User: What is the target, and where does the binder sit?

Reply: It is an integron-associated effector binding protein from Pseudomonadota. The binder, a nanobody, is modelled against a patch of strands and loops with a helix at one edge. All structures and binding changes here are computed, and none is confirmed by measurement.

User: The target sequence is MTLPRSLISAGFFSWLDSALSQPIPARTEAFHFNLYEGADSVHVQLVGTEAFLPGANPSTDYWPSAETFSTGEDIFEVPFTVAGPDWRAWLKTLIDLVNSYIADGSKSGILRSRMGVGIGFVDGDMHVLWHRDAA

The starting nanobody is QVQLVESGGGLVQPGGSLRLSCAASGFTFRRAGMNWYRQVPGQGLEWVTSIRMFGGTDYADSVKGRFTVSRDNPKSTVSLQMNSLKPEDTGVYYCMAKYYNGGRQRHWGQGTQVTVSS

Modelled complex:
């Protein structure tokens, strides 16, 4: 039995609301969604970092770094039946899911209260989803 | 201490084959993405291929169908089989590991020379 995408989206919003309800250290400058491949799902972990240092060059980009907090083992799972047939589809699905939260999530203001939000598989490249314009 | 040591480079005629190897230590190899890059004289680094921690692969268009990347997690090694070599494949080939441990980590090997000469 395959869960519909709308139920996965609602579950993600609830999970992220809960993750963002925890104390977030004042020194946190940015958020990043680490993506892992599980046995039959994509695992999503939220971390905060001391700096926002996005790069354009994958060979020299070392951000995210200097982690200030992590949801650790409290991850959200997106089944492959929802995420798609391969890692490129999984990445797109998760980017769309986080972008929908940034637009409409109850605690999206917390994500936008710092300098930026990134996402990426832990063995791959980083992608910037949102960033604050320079002051 | 993280180490990546490439081997298997050398001189080969056009149309020949070489197999490069990269021995890794100092990190959890099975959780890293492994990558091959090359530096052609007078040019910057060019991405060649990647193999993800669970085996998925991707290749630059210039090497598709000729190069095959593989990994051996128990031995902490990644290999690059290079067939139908061309003079434009000449360069220094670098192994690079990507993983996350409290932050994004990237480590490079010292490189191995591949020369394809007619």
């Amino acid at each position: 039995m395959t869960l519909p995408r709308s139920l996965i989206s609602a579950g993600f919003f609830s999970w992220l609301d809960s993750a963002l309800s925890q104390p977030i250290p004042a020194r946190t400058e940015a958020f990043h969604f680490n993506l892992y491949e599980g046995a039959d799902s994509v695992h999503v972990q939220l971390v905060g970092t001391e700096a926002f240092l996005p790069g354009a060059n994958p060979s020299t980009d070392y951000w995210p770094s200097a982690e200030t907090f992590s949801t650790g083992e409290d991850i959200f799972e997106v089944p492959f039946t929802v995420a798609g047939p391969d890692w490129r589809a999984w990445l797109k699905t998760l980017i769309d899911l986080v972008n929908s939260y940034i637009a409409d999530g109850s605690k999206s203001g917390i994500l936008r209260s710092r300098m930026g939000v990134g996402i990426g598989f832990v063995d791959g490249d980083m992608h910037v989803l949102w960033h604050r314009d320079a002051a | 201490q993280v180490q990546l040591v490439e081997s298997g480079g050398g001189l080969v005629q056009p149309g020949g084959s070489l197999r490069l190897s990269c021995a890794a230590s100092g990190f959890t190899f099975r959780r890293a993405g492994m990558n091959w890059y090359r530096q052609v004289p007078g040019q910057g680094l060019e991405w060649v291929t990647s193999i993800r921690m669970f085996g998925g692969t991707d290749y630059a268009d210039s090497v598709k169908g000729r190069f095959t990347v593989s990994r051996d997690n128990p031995k902490s090694t990644v290999s690059l089989q290079m067939n139908s070599l061309k003079p434009e494949d000449t360069g220094v080939y670098y192994c690079m590991a990507k993983y996350y441990n409290g932050g994004r980590q990237r480590h490079w090997g010292q490189g191995t020379q591949v020369t394809v000469s007619s």

Numbering is sequential along each chain, with no antibody scheme. In which direction does the nanobody mutation Y100M push binding?

Reply: Downward, by prediction. In CDR3, Y100 rests against the target's N34, P64 and V122 and hydrogen-bonds to E67. Methionine has neither ring nor donor, which may explain why the variant finds no reliable pose. The start remains the incumbent, the best design so far.

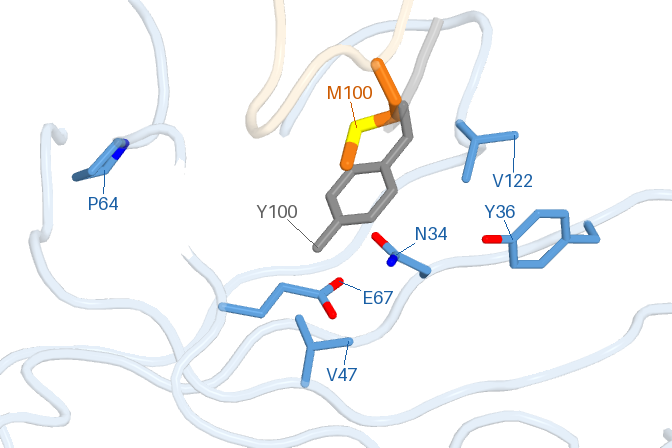
Y100M near N34, P64, E67 and V122, with the old side chain gray, the new one orange and target residues blue. Throughout, dashed lines are the polar contacts of just the one model drawn; the text follows the consensus of the predictions, so the two can differ.

User: With M53S/K98R/Y99F/Y100W, would binding suffer?

Reply: No, it is predicted to improve, making this the incumbent. W100 keeps tyrosine's partners and also reaches the target's H32, V47, T49 and M126. In CDR2, S53 adds a side-chain hydrogen bond to the target's D123. R98 preserves the salt bridge to D125, and F99 only grazes V122. The larger ring and extra bond plausibly help, but no mutation is isolated.

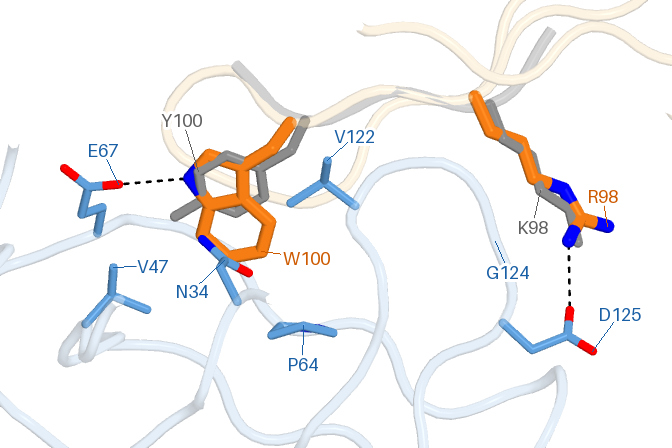
Y100W and K98R with target N34, V47, E67, V122 and D125.

User: How would you categorise G33D/R52W/F99M/R104L?

Reply: Strongly affinity-reducing in the prediction, with no dependable pose. R52W removes a salt bridge to the target's D123, G33D puts a like charge near that aspartate, and R104L gives up a side-chain hydrogen bond to the backbone of target Y62. F99M alters a marginal contact. Any could contribute, and the incumbent stays.

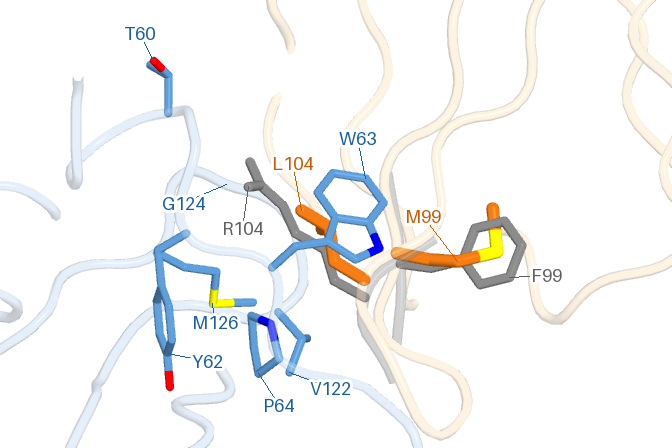
R104L and F99M laid onto the earlier pose, near target Y62, W63, P64 and V122.

User: Which way does R98L move binding?

Reply: Nowhere much, as modelled, so R98 stays. Leucine trades the D125 salt bridge for contact with the target's D123. The binder's R52 loses its own bridge, while G33 gains a backbone hydrogen bond to D123, so losses and gains may cancel.

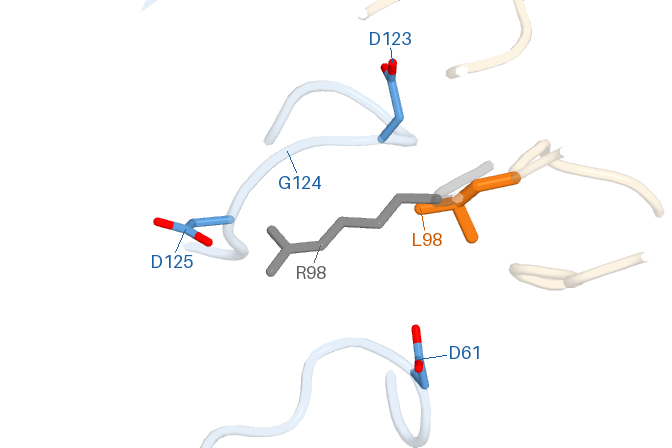
R98L beside target D123, G124 and D125.

User: Would G56N hurt binding?

Reply: No, predicted binding improves, and N56 joins the incumbent. Glycine at this CDR2 position has no stable contact, and asparagine only brushes the target's E37 and W87. Elsewhere, the binder's R31 gains contact with Y36 and its F54 leaves W87. These small shifts do not clearly explain the gain.

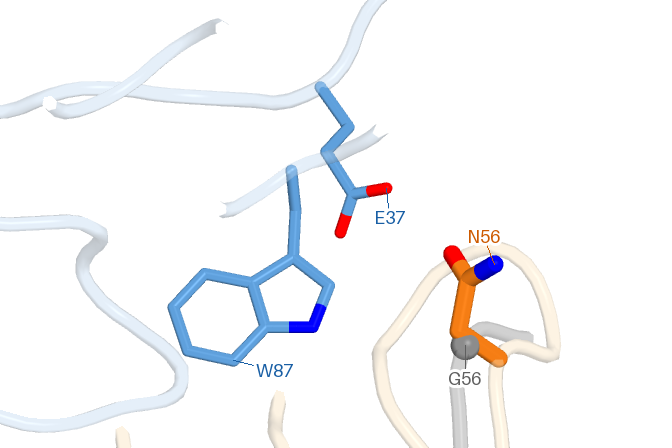
G56N near target E37 and W87.

User: Where would you class R31S?

Reply: As affinity-reducing, by prediction, so it is dropped. In CDR1, R31 lies against the target's Y36, whereas the short serine merely skims D123. Losing that packing may be the cost, though CDR3 contacts also shift.

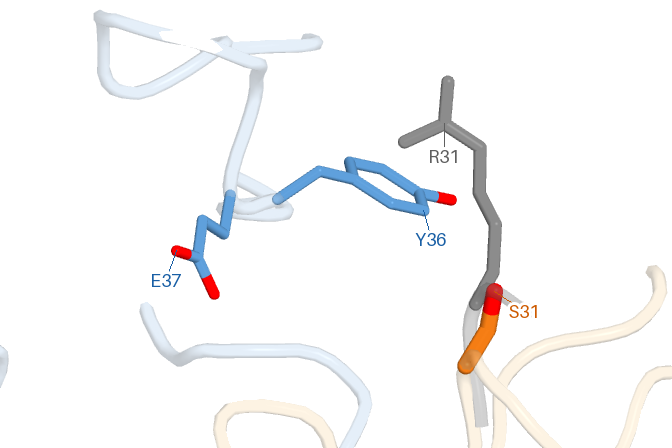
R31S near target Y36 and E37.

User: In which direction does F99N/G102A/R104Y/R106K push binding?

Reply: Sharply downward in the model, which yields no trustworthy pose, so the incumbent holds. G102 pairs its backbone with the target's A66 and E67, R104 hydrogen-bonds along Y62 to P64, R106 leans on W63, and F99 grazes V122. Disturbing this CDR3 arrangement probably matters, but the blame cannot be divided.

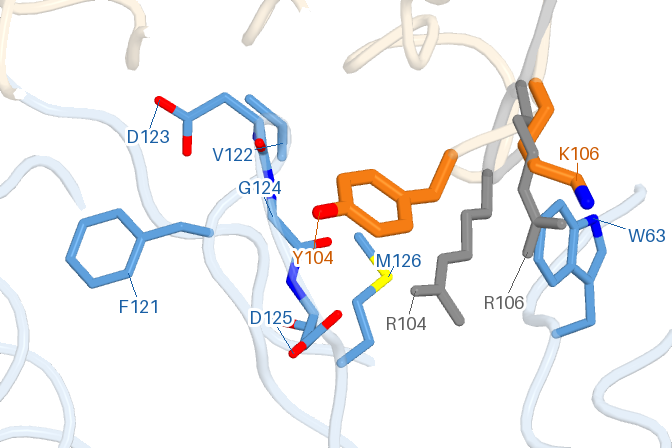
R104Y and R106K laid onto the earlier pose, near target W63, D125 and M126.

User: With N56 present, would binding suffer from R98L?

Reply: Yes, severely, the prediction says, so R98 remains. Leucine again swaps the D125 salt bridge for packing, here on the target's D123 and G124. This time W100 also loses the target's H32 and M126, and G102 loses its bond to A66. The same mutation apparently unsettles CDR3 in this background.

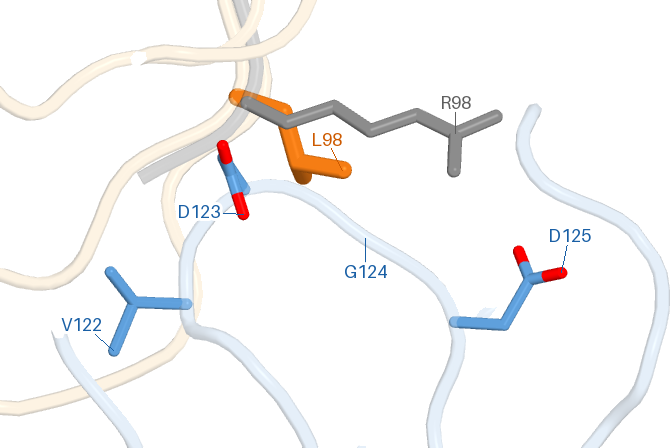
R98L with target V122, D123, G124 and D125.

User: What category fits R31S/F54W/R98L/G102S?

Reply: Affinity-enhancing, as computed, and all four enter the incumbent. W54 keeps phenylalanine's contacts with the target's E37, G38 and A39 and adds a hydrogen bond to the E37 backbone, which an indole NH can donate. S102 retains the backbone pairing, while S31 gives up Y36 and L98 the salt bridge. R31S and R98L each hurt the preceding incumbent alone, so W54, S102 or the combination presumably compensates.

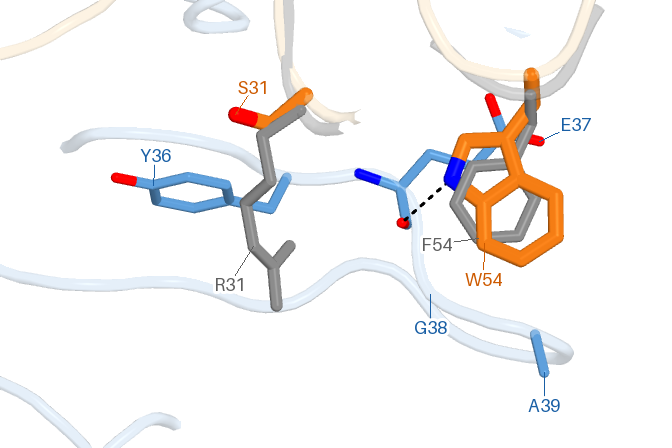
F54W and R31S with target Y36, E37, G38 and A39.

User: Which way does S53M send binding?

Reply: Far downward, by prediction, so serine stays. Methionine keeps the backbone hydrogen bond to the target's D123 but cannot make the side-chain one. The binder's N56 also loses a hydrogen bond it has by now formed with W87. A small hydroxyl seems to suit this carboxylate better than a long nonpolar chain.

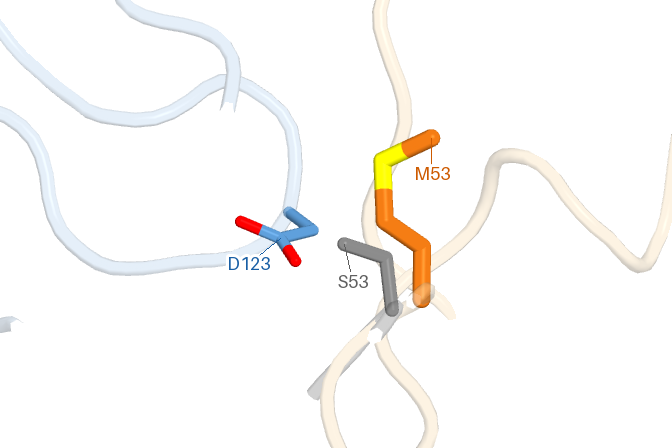
S53M beside target D123.

User: Would binding suffer if S31R were made?

Reply: Yes, it is expected to, and S31 is kept. Both residues skim the target's V122 and D123, and arginine now only brushes Y36. It may no longer pack well enough to justify its bulk, though the contacts leave this uncertain.

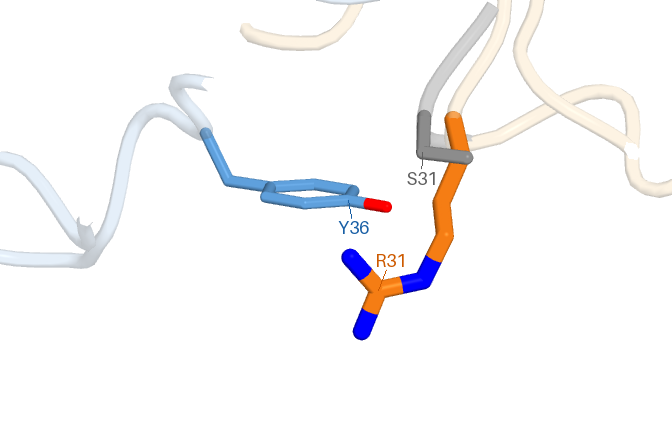
S31R near target Y36.

User: How do you categorise W100L?

Reply: Strongly affinity-reducing in the model, with no convincing pose, so W100 stays. Tryptophan spans the target's strand residues and flanking loops while hydrogen-bonding to E67. Leucine, like methionine, is nonpolar but lacks a ring and a donor, suggesting that hydrophobicity alone is insufficient.

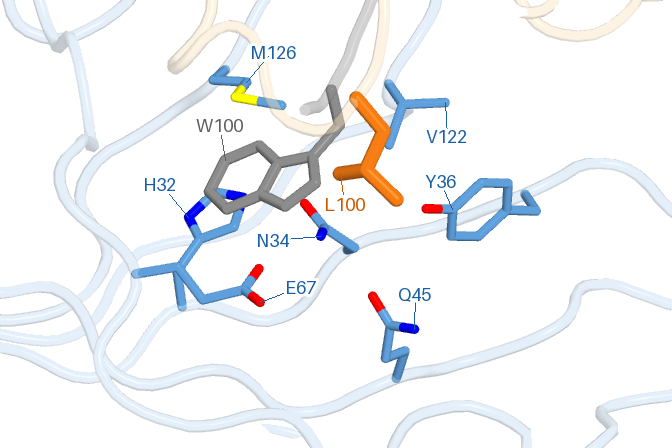
W100L laid onto the earlier pose, near target H32, N34, E67, V122 and M126.

User: In which direction does G33Y push binding?

Reply: Steeply downward, as predicted, and the incumbent is unchanged. G33 in CDR1 sits just within reach of the target's D123, and with tyrosine no pose is reliable. There is probably too little room for a ring.

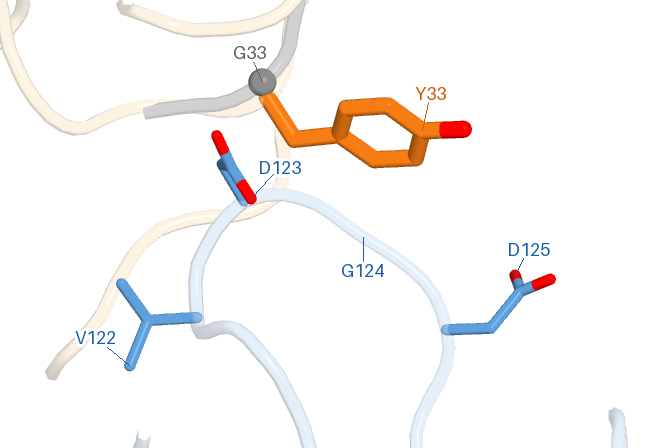
G33Y laid onto the earlier pose, beside target V122 to D125.

User: Would S102H weaken binding?

Reply: No, it is predicted to hold about steady, and serine stays. Histidine makes the same backbone bonds with the target's A66 and E67. Side-chain identity may matter little when the main chain makes the contact.

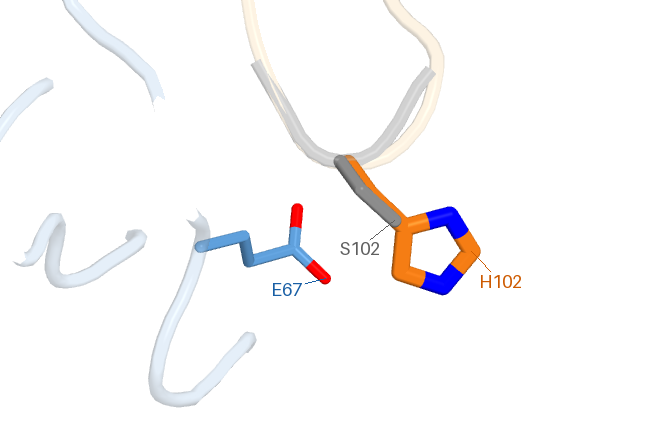
S102H beside target E67.

User: Which class does A32G fall into?

Reply: Affinity-reducing, by prediction, so alanine is retained. Either residue scarcely contacts the target's D123, although W100 loses T49. Glycine might loosen CDR1, but the contacts explain little.

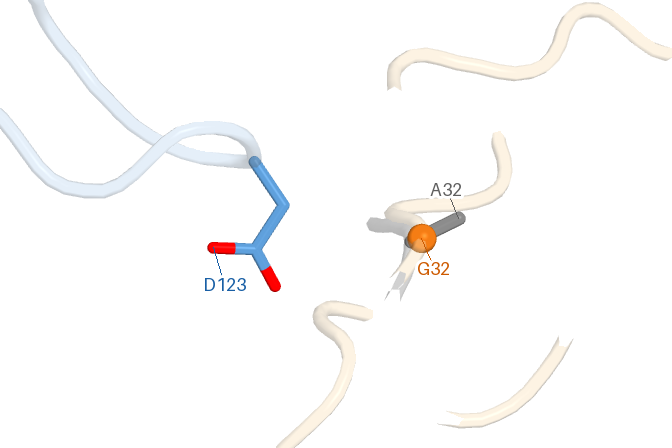
A32G near target D123.

User: Where does S31T take binding?

Reply: Upward in the prediction, making it the incumbent. Serine only skims the target's V122 and D123, while threonine settles against Y36. Its extra methyl plausibly supplies the packing in a compact side chain.

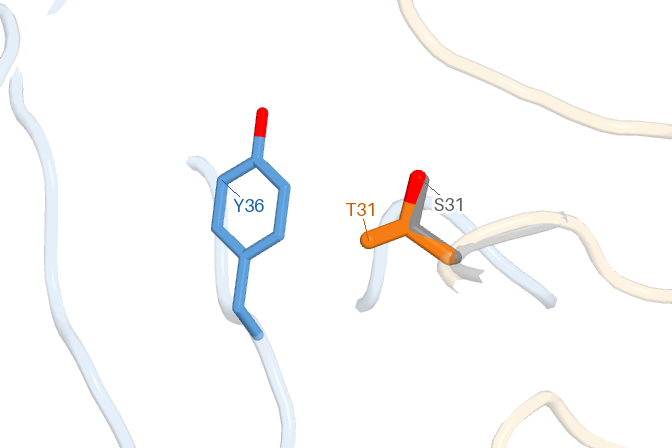
S31T beside target Y36.

User: Would binding suffer with S53G?

Reply: Yes, it is predicted to, so S53 stays. Glycine keeps the backbone bond to the target's D123 but loses the side-chain bond and packing, and the binder's T31 slips off Y36. As with methionine, the missing hydroxyl is a likely cause.

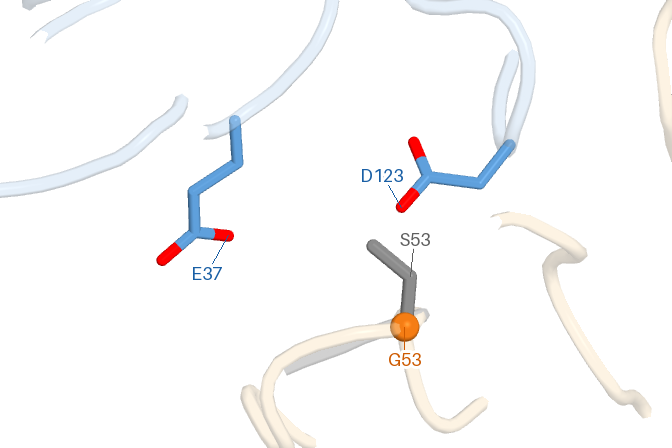
S53G near target E37 and D123.

User: Which design is best overall, and what does this target want?

Reply: The best carries R31T/M53S/F54W/G56N/K98L/Y99F/Y100W/G102S. It has a confidently modelled interface and is predicted to bind far better than the start.

Its sequence is QVQLVESGGGLVQPGGSLRLSCAASGFTFRTAGMNWYRQVPGQGLEWVTSIRSWGNTDYADSVKGRFTVSRDNPKSTVSLQMNSLKPEDTGVYYCMALFWNSGRQRHWGQGTQVTVSS

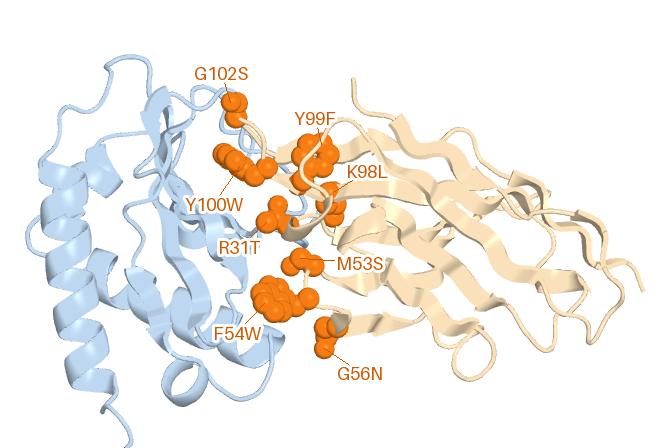
The final complex, with the target pale blue, the binder pale orange and side chains that differ from the start as orange spheres.

The predictions favor a large aromatic donor at binder position 100, with tryptophan covering the target's N34, V47, P64 and V122 and bonding to E67. Around the target's D123, they favor the binder's S53 hydroxyl and retain the R52 salt bridge. The binder's T31 packs against Y36, W54 bonds to the E37 backbone, N56 bonds to W87, and D58 pairs with R88. In CDR3, R104 holds the target's Y62 to P64 loop, while position 102 works through its backbone and accepts serine or histidine.

The predictions disfavor methionine or leucine at 100, methionine or glycine at 53, bulk at 33 and glycine at 32. Both variants replacing R104 fare badly, though alongside other mutations. Choices at 31 and 98 depend on the rest of the binder, so they need rechecking in each new background.